Target, annotated as a ferredoxin from Volvocaceae: MTGPEPMPTTATATAPTAGKAAPMGGTMARGRMRECIDNCRDCETICEETISHCLNKGGAHAQPDFVLLLADCAVICRTSARFMIHGSLHHVHTCGACAKVCDACADDCESLMGATGGGREDDIMRKCADMCRTCAKSCAKMAATAGGGSA

Starting design, a 78-residue minibinder: MDRPEEFAKAKNEKEQIKLMKKGIKYFRKKFGGDLSDEEIVALVLAIIGDAKGFENLKDLLKEVEEVSEEIRKLLKKQ

In silico complex, binder last:
């Protein structure tokens, strides 16, 4: 029930770009922002799920600095998505932070997969790391595009 | 003690600035130079806004561009 379900973003109609290449930049920019919004919402969700998993598992997974990083990642992802949805130009700064926090989260998740010896327990950690990497890439592009687009 | 609870308890602007400085110091230690000052401020304000409500964060982040340089200077005096 907590999936990334809200009226997404999945209204990705292959809207006809028929014959007008010039609006491609606008349509493509909106599509990239929509994708980044979706990634951020999915990343927030997986970070929250991973907090629950790690607190339940205990030990190295429940280290305060790691749990706090997951919480910070969830919050910056949520904020970035909301700023993009509301058209805030401040999304440049939140997306920049989001990209780097997500990469740090992925680094820690990957480190814990190696520390626990792998297996099915790592499915959640792997899913979180992969989503964080995906979100980091889209957020970095959003932060770079806005910063460079007006030059 | 817990950082999120401290942020939620800020009662006035001066207290909030103190908590922002504490959060900025924490993220500078954690990320070093990987985050710009603007990115760190945005991250700290996102955490504060989540603790207090999203509409307040939008207002606070409007000030990010206006006050981030002053906050940077205050942290560098340290």
């Amino acid at each position: 029930m907590t999936g990334p379900e809200p009226m997404p973003t999945t209204a990705t109609a292959t809207a006809p770009t028929a014959g007008k290449a010039a609006p491609m930049g606008g349509t493509m920019a909106r599509g990239r922002m929509r994708e980044c919004i979706d990634n951020c919402r999915d990343c927030e969700t997986i970070c929250e799920e991973t907090i629950s998993h790690c607190l339940n598992k205990g030990g190295a997974h429940a280290q305060p600095d790691f749990v706090l990083l997951l919480a910070d990642c969830a919050v910056i992802c949520r904020t970035s998505a909301r700023f993009m949805i509301h058209g805030s130009l401040h999304h440049v700064h939140t997306c920049g932070a989001c990209a780097k926090v997500c990469d740090a989260c992925a680094d820690d998740c990957e480190s814990l997969m190696g520390a626990t010896g792998g297996g099915r327990e790592d499915d959640i950690m792997r899913k979180c790391a992969d989503m964080c990497r995906t979100c980091a890439k889209s957020c970095a592009k959003m932060a770079a595009t806005a910063g460079g687009g007006s030059a | 003690m817990d950082r999120p609870e401290e942020f939620a308890k800020a009662k006035n602007e001066k207290e909030q600035i103190k908590l922002m400085k504490k959060g900025i110091k924490y993220f500078r230690k954690k990320f070093g130079g990987d985050l710009s000052d603007e990115e760190i401020v945005a991250l700290v304000l996102a955490i504060i806004g989540d603790a207090k409500g999203f509409e307040n964060l939008k207002d606070l982040l409007k000030e990010v561009e206006e006050v981030s340089e002053e906050i940077r200077k205050l942290l560098k005096k340290q």

The site was a largely helical surface running from target Asp65 to Ala104. It combined nonpolar side chains (Leu68, Val75, Ile76, Phe83, Val101) with charged ones (Asp72, Arg78, Arg82, Lys100) and histidines (His86, His90, His93). The binder's third helix lay across its middle, flanked by the other helices. Every structure and binding effect below is a computed estimate, plausible but never measured. Each mutant was compared with the reference, the best design up to that point.

## Mutant 1

P4V, D34K and L57D were made in the starting design. Pro4 had grazed target Leu68, Asp34 had hydrogen-bonded through its backbone to target Lys100, and Leu57 had rested against target Thr79 and Phe83.

Predicted affinity increased greatly, and this mutant became the reference. Asp57 formed a salt bridge with target Arg82 and a hydrogen bond to His86, while Lys34 kept the backbone bond and Val4 brushed target Val75. Binder Leu43, Leu45 and Ala46 also gained packing. A carboxylate suits an arginine and histidine pair, so Asp57 was a likely contributor, although it was not tested alone.

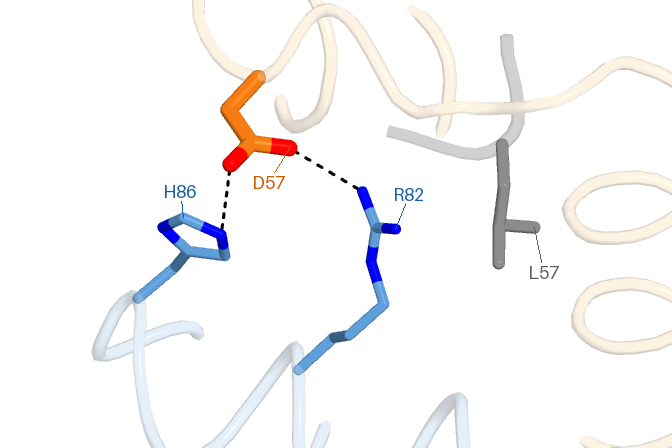
L57D near target Arg82 and His86, with the old binder laid onto the new pose; the old side chain is gray, the new one orange and target residues blue. Throughout, dashed lines are the polar contacts of just the one model drawn; a bond that most other predictions lack is treated as absent in the text.

## Mutant 2

R3Y, Y26F and L60E altered an arginine paired with target Asp72, a tyrosine skimming target Leu68 and Asp72, and a leucine lying against target Phe83.

The predicted effect was strongly negative. Phe26 settled against target Leu68, but Tyr3 made no lasting contact and Glu60 only grazed target Arg82. Losing both a salt bridge and a nonpolar contact probably outweighed the new packing.

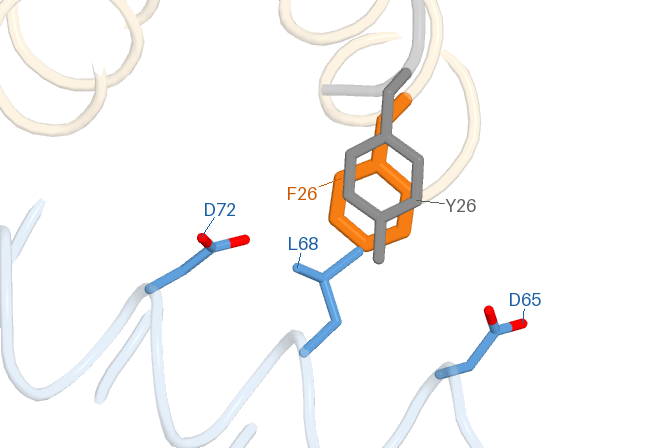
Y26F beside target Asp65, Leu68 and Asp72.

## Mutant 3

The edits were L60M, S68I and K77Q. Leu60 had contacted target Phe83, binder Ser68 had just reached target His90, and Lys77 had no regular partner.

Predicted affinity was essentially unchanged, and the reference stayed. Binder Ile68 leaned on target His90, but Val64 lost that contact, and neither Met60 nor Gln77 engaged the target. Gains and losses may have cancelled.

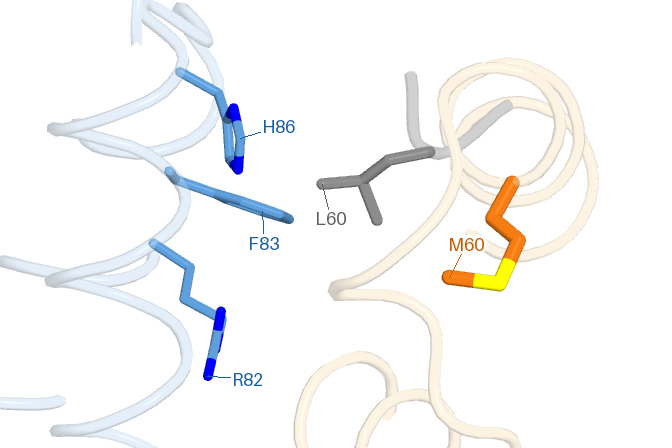
L60M with target Arg82, Phe83 and His86.

## Mutant 4

E38S, E39W, D57W and E65Y replaced acidic residues. Glu38 had lain against target His93, and Glu39 against target Gly96 and Ala97 while pairing with Lys100. Asp57 had held target Arg82 and His86, and Glu65 had hydrogen-bonded to target His90.

This mutant came out far behind in the prediction, with no reliable pose from which to read contacts. Bulky rings in place of carboxylates could not have kept the salt bridges and may also have crowded the interface.

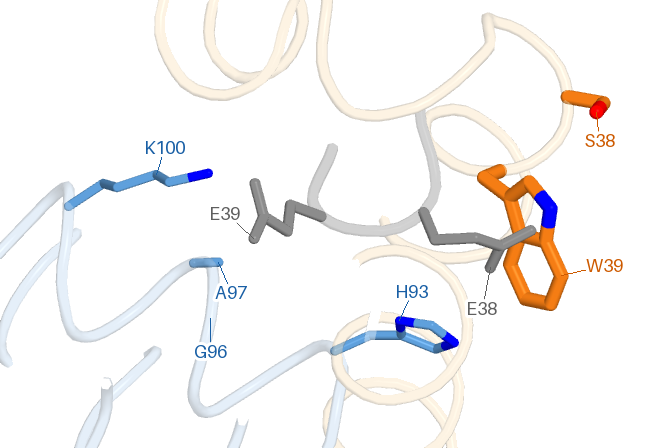
E39W and E38S, laid onto the reference pose, near target His93, Gly96, Ala97 and Lys100.

## Mutant 5

R3Y was combined with A46V and E55W. Arg3 had paired with target Asp72, Ala46 had nestled against target Ile76 and Thr79, and Glu55 had skimmed target Arg78 and Arg82.

The combination was expected to hurt binding badly. Yet Tyr3 hydrogen-bonded to target Asp72, Val46 added target Val75, and Trp55 covered target Thr79 and Phe83. The contacts did not readily explain the result, though the salt bridge was gone and binder Leu45 had left target Phe83.

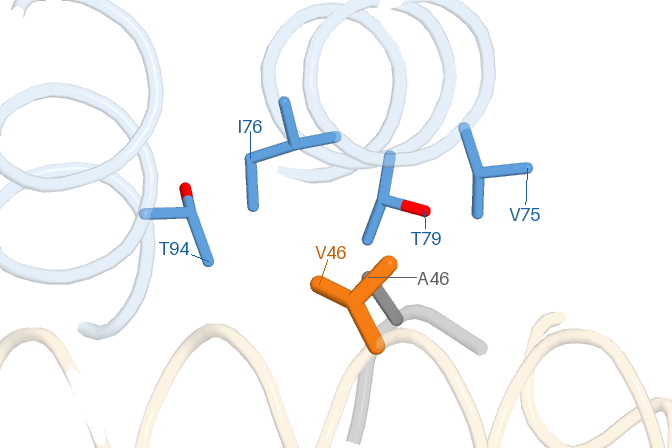
A46V among target Val75, Ile76, Thr79 and Thr94.

## Mutant 6

This mutant carried K30V, E39Y, A42T and E65L. On the target, Lys30 had touched Leu69, Glu39 had paired with Lys100, Ala42 had sat against His93 and Thr94, and Glu65 had bonded to His90.

Predicted affinity fell sharply, and the binder could not be placed with confidence. Tyr39 and Leu65 gave up charged groups, and a branched threonine may have been too large for position 42.

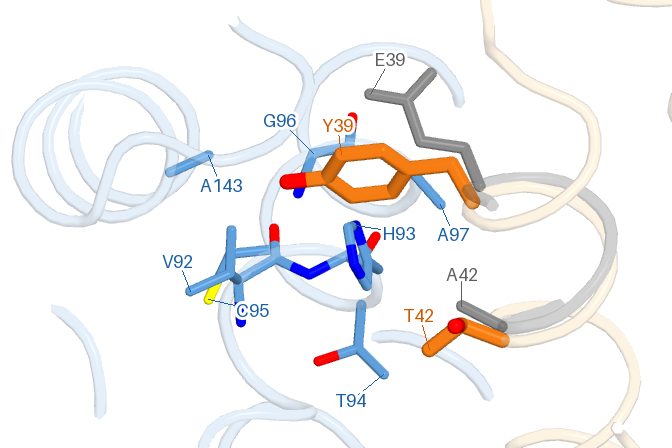
E39Y and A42T, laid onto the reference pose, along target Val92 to Ala97 and near Ala143.

## Mutant 7

K34Y, L43W and D57Y introduced aromatic rings. Lys34 had made a backbone bond to target Lys100, Leu43 had fitted among target Ile76, Ala97 and Val101, and Asp57 had engaged target Arg82 and His86.

The edits were predicted to destabilize the complex severely. Tyr34 added contacts with target Lys100, but Tyr57 kept only packing against target His86. Trp43 lay toward target Asp72 and Ile76, away from Ala97 and Val101, while binder Phe27 and Phe31 each lost contact area. Tryptophan was probably too big for the leucine's niche, compounding the lost salt bridge.

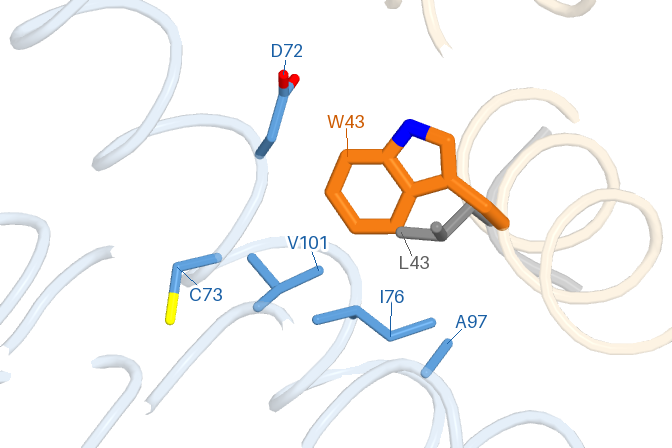
L43W with target Asp72, Cys73, Ile76, Ala97 and Val101.

## Mutant 8

Before A46R, E55Q and E65Q, Ala46 had faced target Ile76 and Thr79, Glu55 had brushed target Arg78 and Arg82, and Glu65 had bonded to target His90.

The predicted effect was large and negative, and no dependable pose emerged. The glutamines preserved side-chain size, so suspicion fell mainly on Arg46, a long, charged residue where a methyl group had met the target helix.

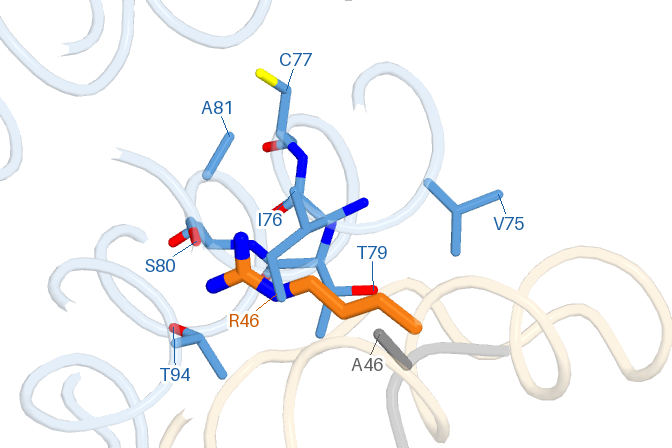
A46R, laid onto the reference pose, near target Val75, Ile76, Thr79, Ser80 and Thr94.

## Mutant 9

The edits were F31I, E38F, D50N and S68Q. Phe31 had covered target Val101 and Ala104, and Glu38 target His93. Asp50 had touched target Val75 and paired with Arg78, while binder Ser68 had grazed target His90.

Predicted affinity decreased steeply. Phe38 still met target His93 and Gln68 hydrogen-bonded to target His90, but Ile31 scarcely reached its partners and neutral Asn50 lost the salt bridge. Binder Leu45 and Ala46 lost packing too. Shorter reach at 31 and the missing charge at 50 were plausible causes.

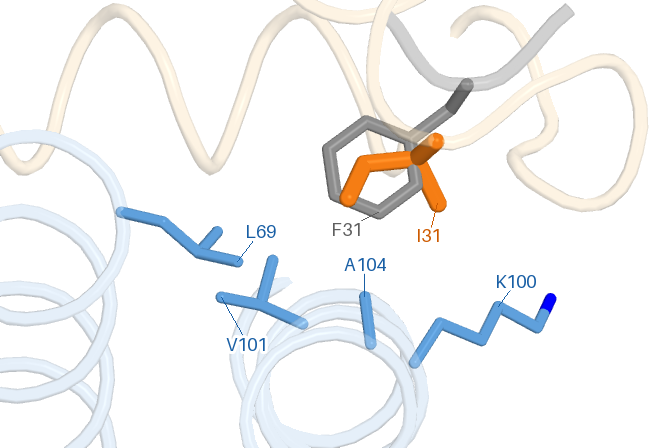
F31I near target Leu69, Lys100, Val101 and Ala104.

## Mutant 10

R3H, D50E, L61M and E63N came together. Arg3 and Asp50 had formed salt bridges with target Asp72 and Arg78, respectively. Leu61 had just reached target Ser88, and Glu63 had no regular partner.

This mutant came out ahead in the prediction and became the reference. His3 hydrogen-bonded to target Asp72 and rested on Leu68, so a salt bridge there appeared dispensable. Glu50 kept its predecessor's contacts, and Asn63 remained unengaged. Met61 reached target Phe83 and His86, whose rings suit a flexible, sulfur-containing chain. The added packing at 3 and 61 may have supplied the gain.

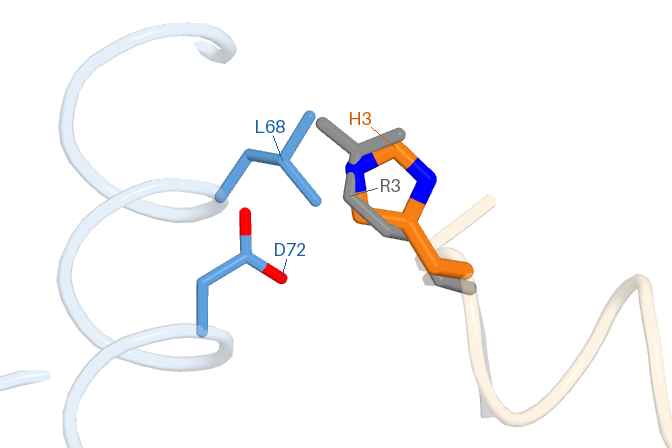
R3H beside target Leu68 and Asp72.

## Mutant 11

A42G, K58F and E65Q changed the alanine against target His93 and Thr94, a lysine with no lasting contact, and the glutamate bonded to target His90.

The changes were expected to hurt binding. Gln65 kept the hydrogen bond and Phe58 found no partner, while Gly42 only skimmed target Ile76 and Thr94. Despite new contacts from binder Lys30 and Glu38, removing the methyl group probably loosened the fit, and glycine also tends to weaken a helix.

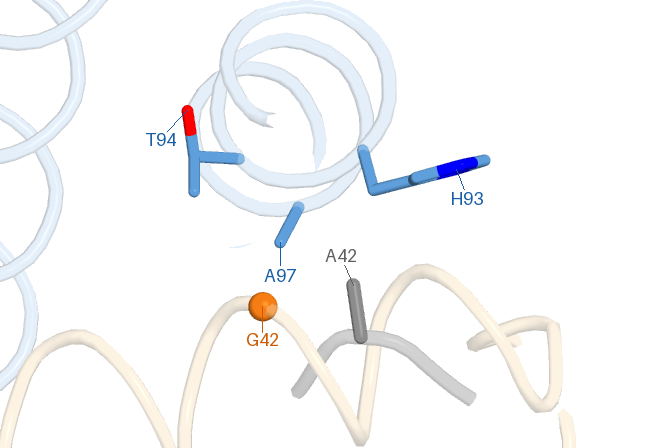
A42G with target His93, Thr94 and Ala97.

## Mutant 12

Here the edits were K58E, L60M and E65D. Lys58 had been unengaged, Leu60 had lain against target Phe83, and Glu65 had bonded to target His90.

Predicted affinity held about level, and the reference was retained. Glu58 made no lasting contact, Met60 shifted to target His86, and binder Asp65 preserved the hydrogen bond. Position 60 again seemed to tolerate methionine, and a shorter acid evidently sufficed at 65.

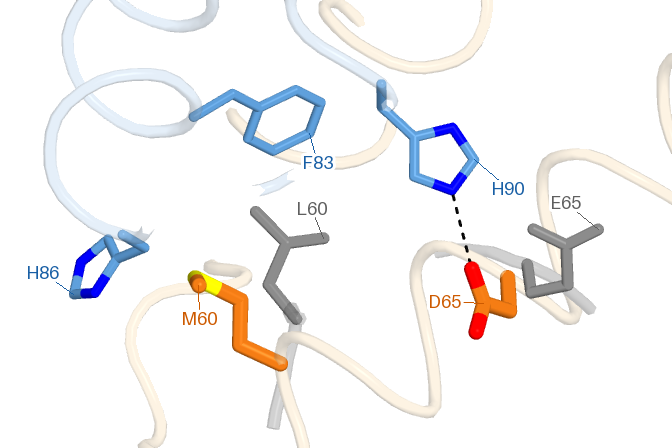
L60M and E65D near target Phe83, His86 and His90.

## Mutant 13

This mutant combined Y26S, F31M, E38S and I47V. On the target, Tyr26 had contacted Leu68, Phe31 had covered Val101 and Ala104, Glu38 had met His93, and Ile47 had grazed Val75.

The predicted effect was negative. Met31 kept its partners and added target Lys100, Ser38 hydrogen-bonded to target His93, and Val47 changed little. Binder Lys30 even gained a salt bridge with target Asp72. However, both Ser26 and His3 lost hold of target Leu68, and uncovering that leucine may have been the larger cost.

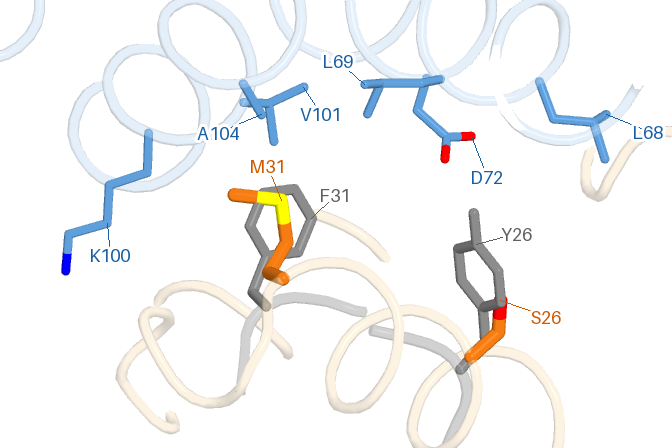
F31M and Y26S with target Leu68, Leu69, Asp72, Lys100, Val101 and Ala104.

## Mutant 14

H3Y, Y26K and E65Y replaced the residues resting on target Leu68, of which His3 had also bonded to target Asp72, and the glutamate bonded to target His90.

A large destabilization of the complex was predicted. Lys26 paired with target Asp72, but Tyr3 disengaged and Tyr65 merely brushed target His90. The new salt bridge apparently could not repay the lost packing and hydrogen bonds.

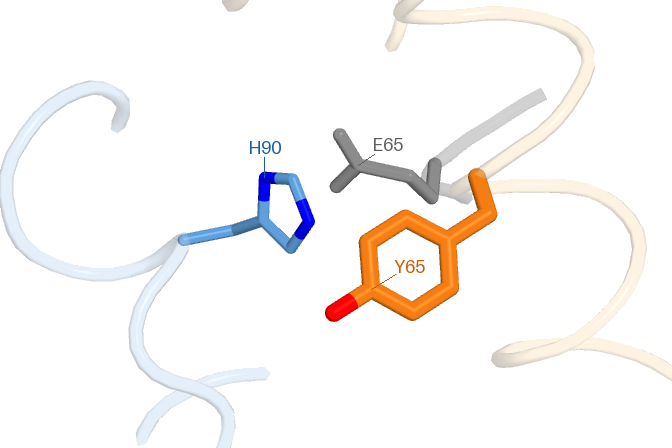
E65Y beside target His90.

## Mutant 15

The edits were D2W, F27M, E39R and M61L. Asp2 had skimmed target Leu68, Phe27 had lain against target Asp72, Glu39 had paired with target Lys100, and Met61 had contacted target Phe83 and His86.

Predicted affinity dropped heavily, leaving no trustworthy pose. Arg39 would have set a positive charge beside target Lys100. As with tryptophan and tyrosine there, a larger, nonacidic residue probably fitted poorly, though other edits accompanied each.

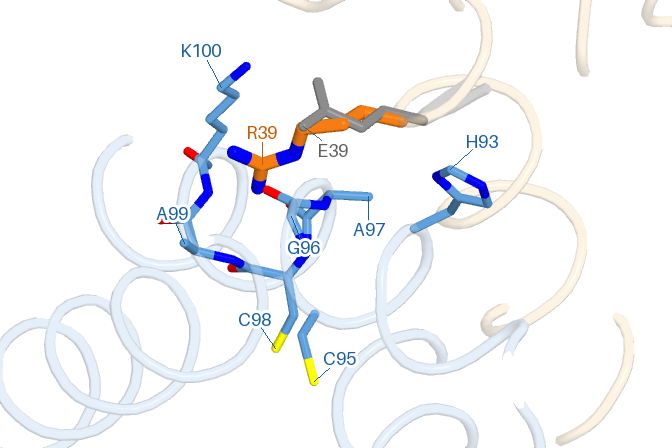
E39R, laid onto the reference pose, near target His93, Gly96, Ala97 and Lys100.

## Mutant 16

F27L, K30N and K58L altered the ring against target Asp72, a lysine grazing target Asp65 and Leu69, and an unengaged lysine.

This mutant finished far behind in the prediction. None of the new residues held the target, and binder Leu43 lost target Ala97 and Val101. Phe27 may therefore have supported neighboring packing as well as making its own contact.

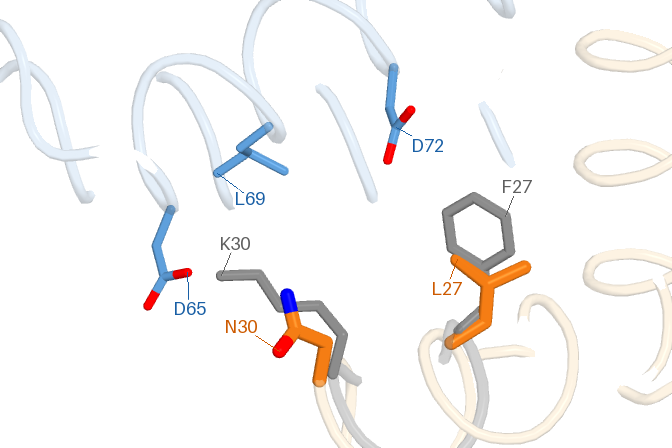
F27L and K30N with target Asp65, Leu69 and Asp72.

## Mutant 17

H3Y, Y26H, E38L and A46V were combined. His3 and Tyr26 had shared target Leu68, with His3 also bonding to target Asp72. Glu38 had met target His93, and Ala46 target Ile76 and Thr79.

The set was expected to hurt binding greatly, and the pose was too uncertain to interpret. Tyr3 and Val46 had also appeared together in mutant 5, suggesting that one or both were too bulky, but the two could not be told apart.

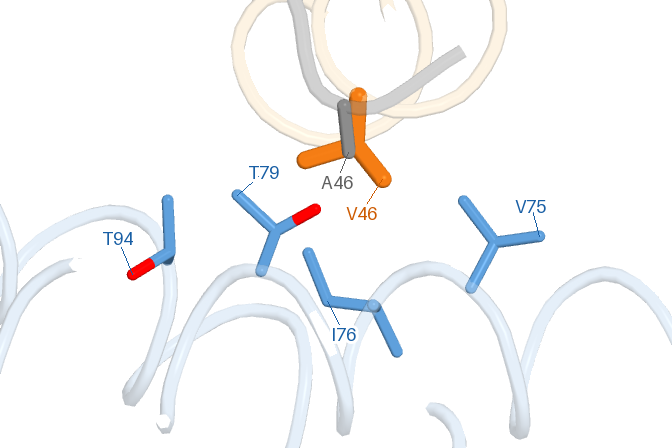
A46V near target Val75, Ile76, Thr79 and Thr94.

## What the predictions favor

Mutant 10 was the best design overall, with a confidently modelled interface and predicted affinity far above the start. It carried R3H, P4V, D34K, D50E, L57D, L61M and E63N.

Final design: MDHVEEFAKAKNEKEQIKLMKKGIKYFRKKFGGKLSDEEIVALVLAIIGEAKGFENDKDLMKNVEEVSEEIRKLLKKQ

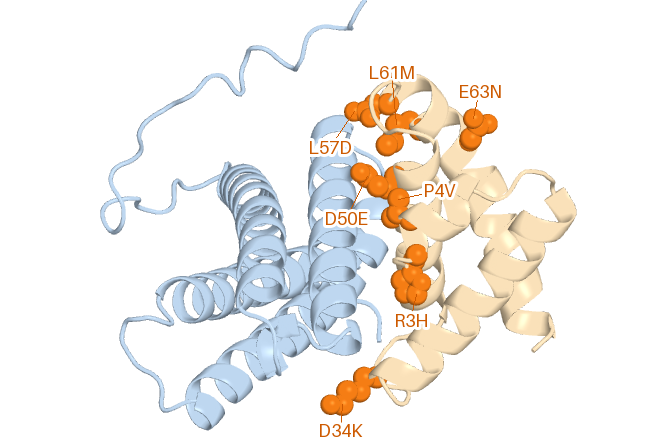
The whole final complex, with the target pale blue, the binder pale orange and side chains that differ from the start as orange spheres.

Because edits always came in groups, preferences at single positions remained inferences. The predictions favored acids at binder positions 39, 50 and 57, facing target Lys100, Arg78 and the Arg82/His86 pair, and a hydrogen-bonding Glu or Asp at 65 for target His90. In the center they favored compact nonpolar residues: alanine at 42 and 46, and leucine at 43 against target Ile76, Ala97 and Val101.

At one end, the favored binder residues were Phe31 over target Val101 and Ala104, Phe27 against target Asp72, and His3 and Tyr26 on target Leu68. At the other, Leu45, Met61 and Val64 gathered around target Phe83, with Leu or Met acceptable at 60.

The predictions argued against replacing the salt-bridging acids with neutral or basic residues, enlarging the central side chains, putting glycine at 42 or tyrosine at 3, and trimming the aromatic rings of the second helix. Additional contacts were not enough when they came at the expense of these pairings or of the close central fit.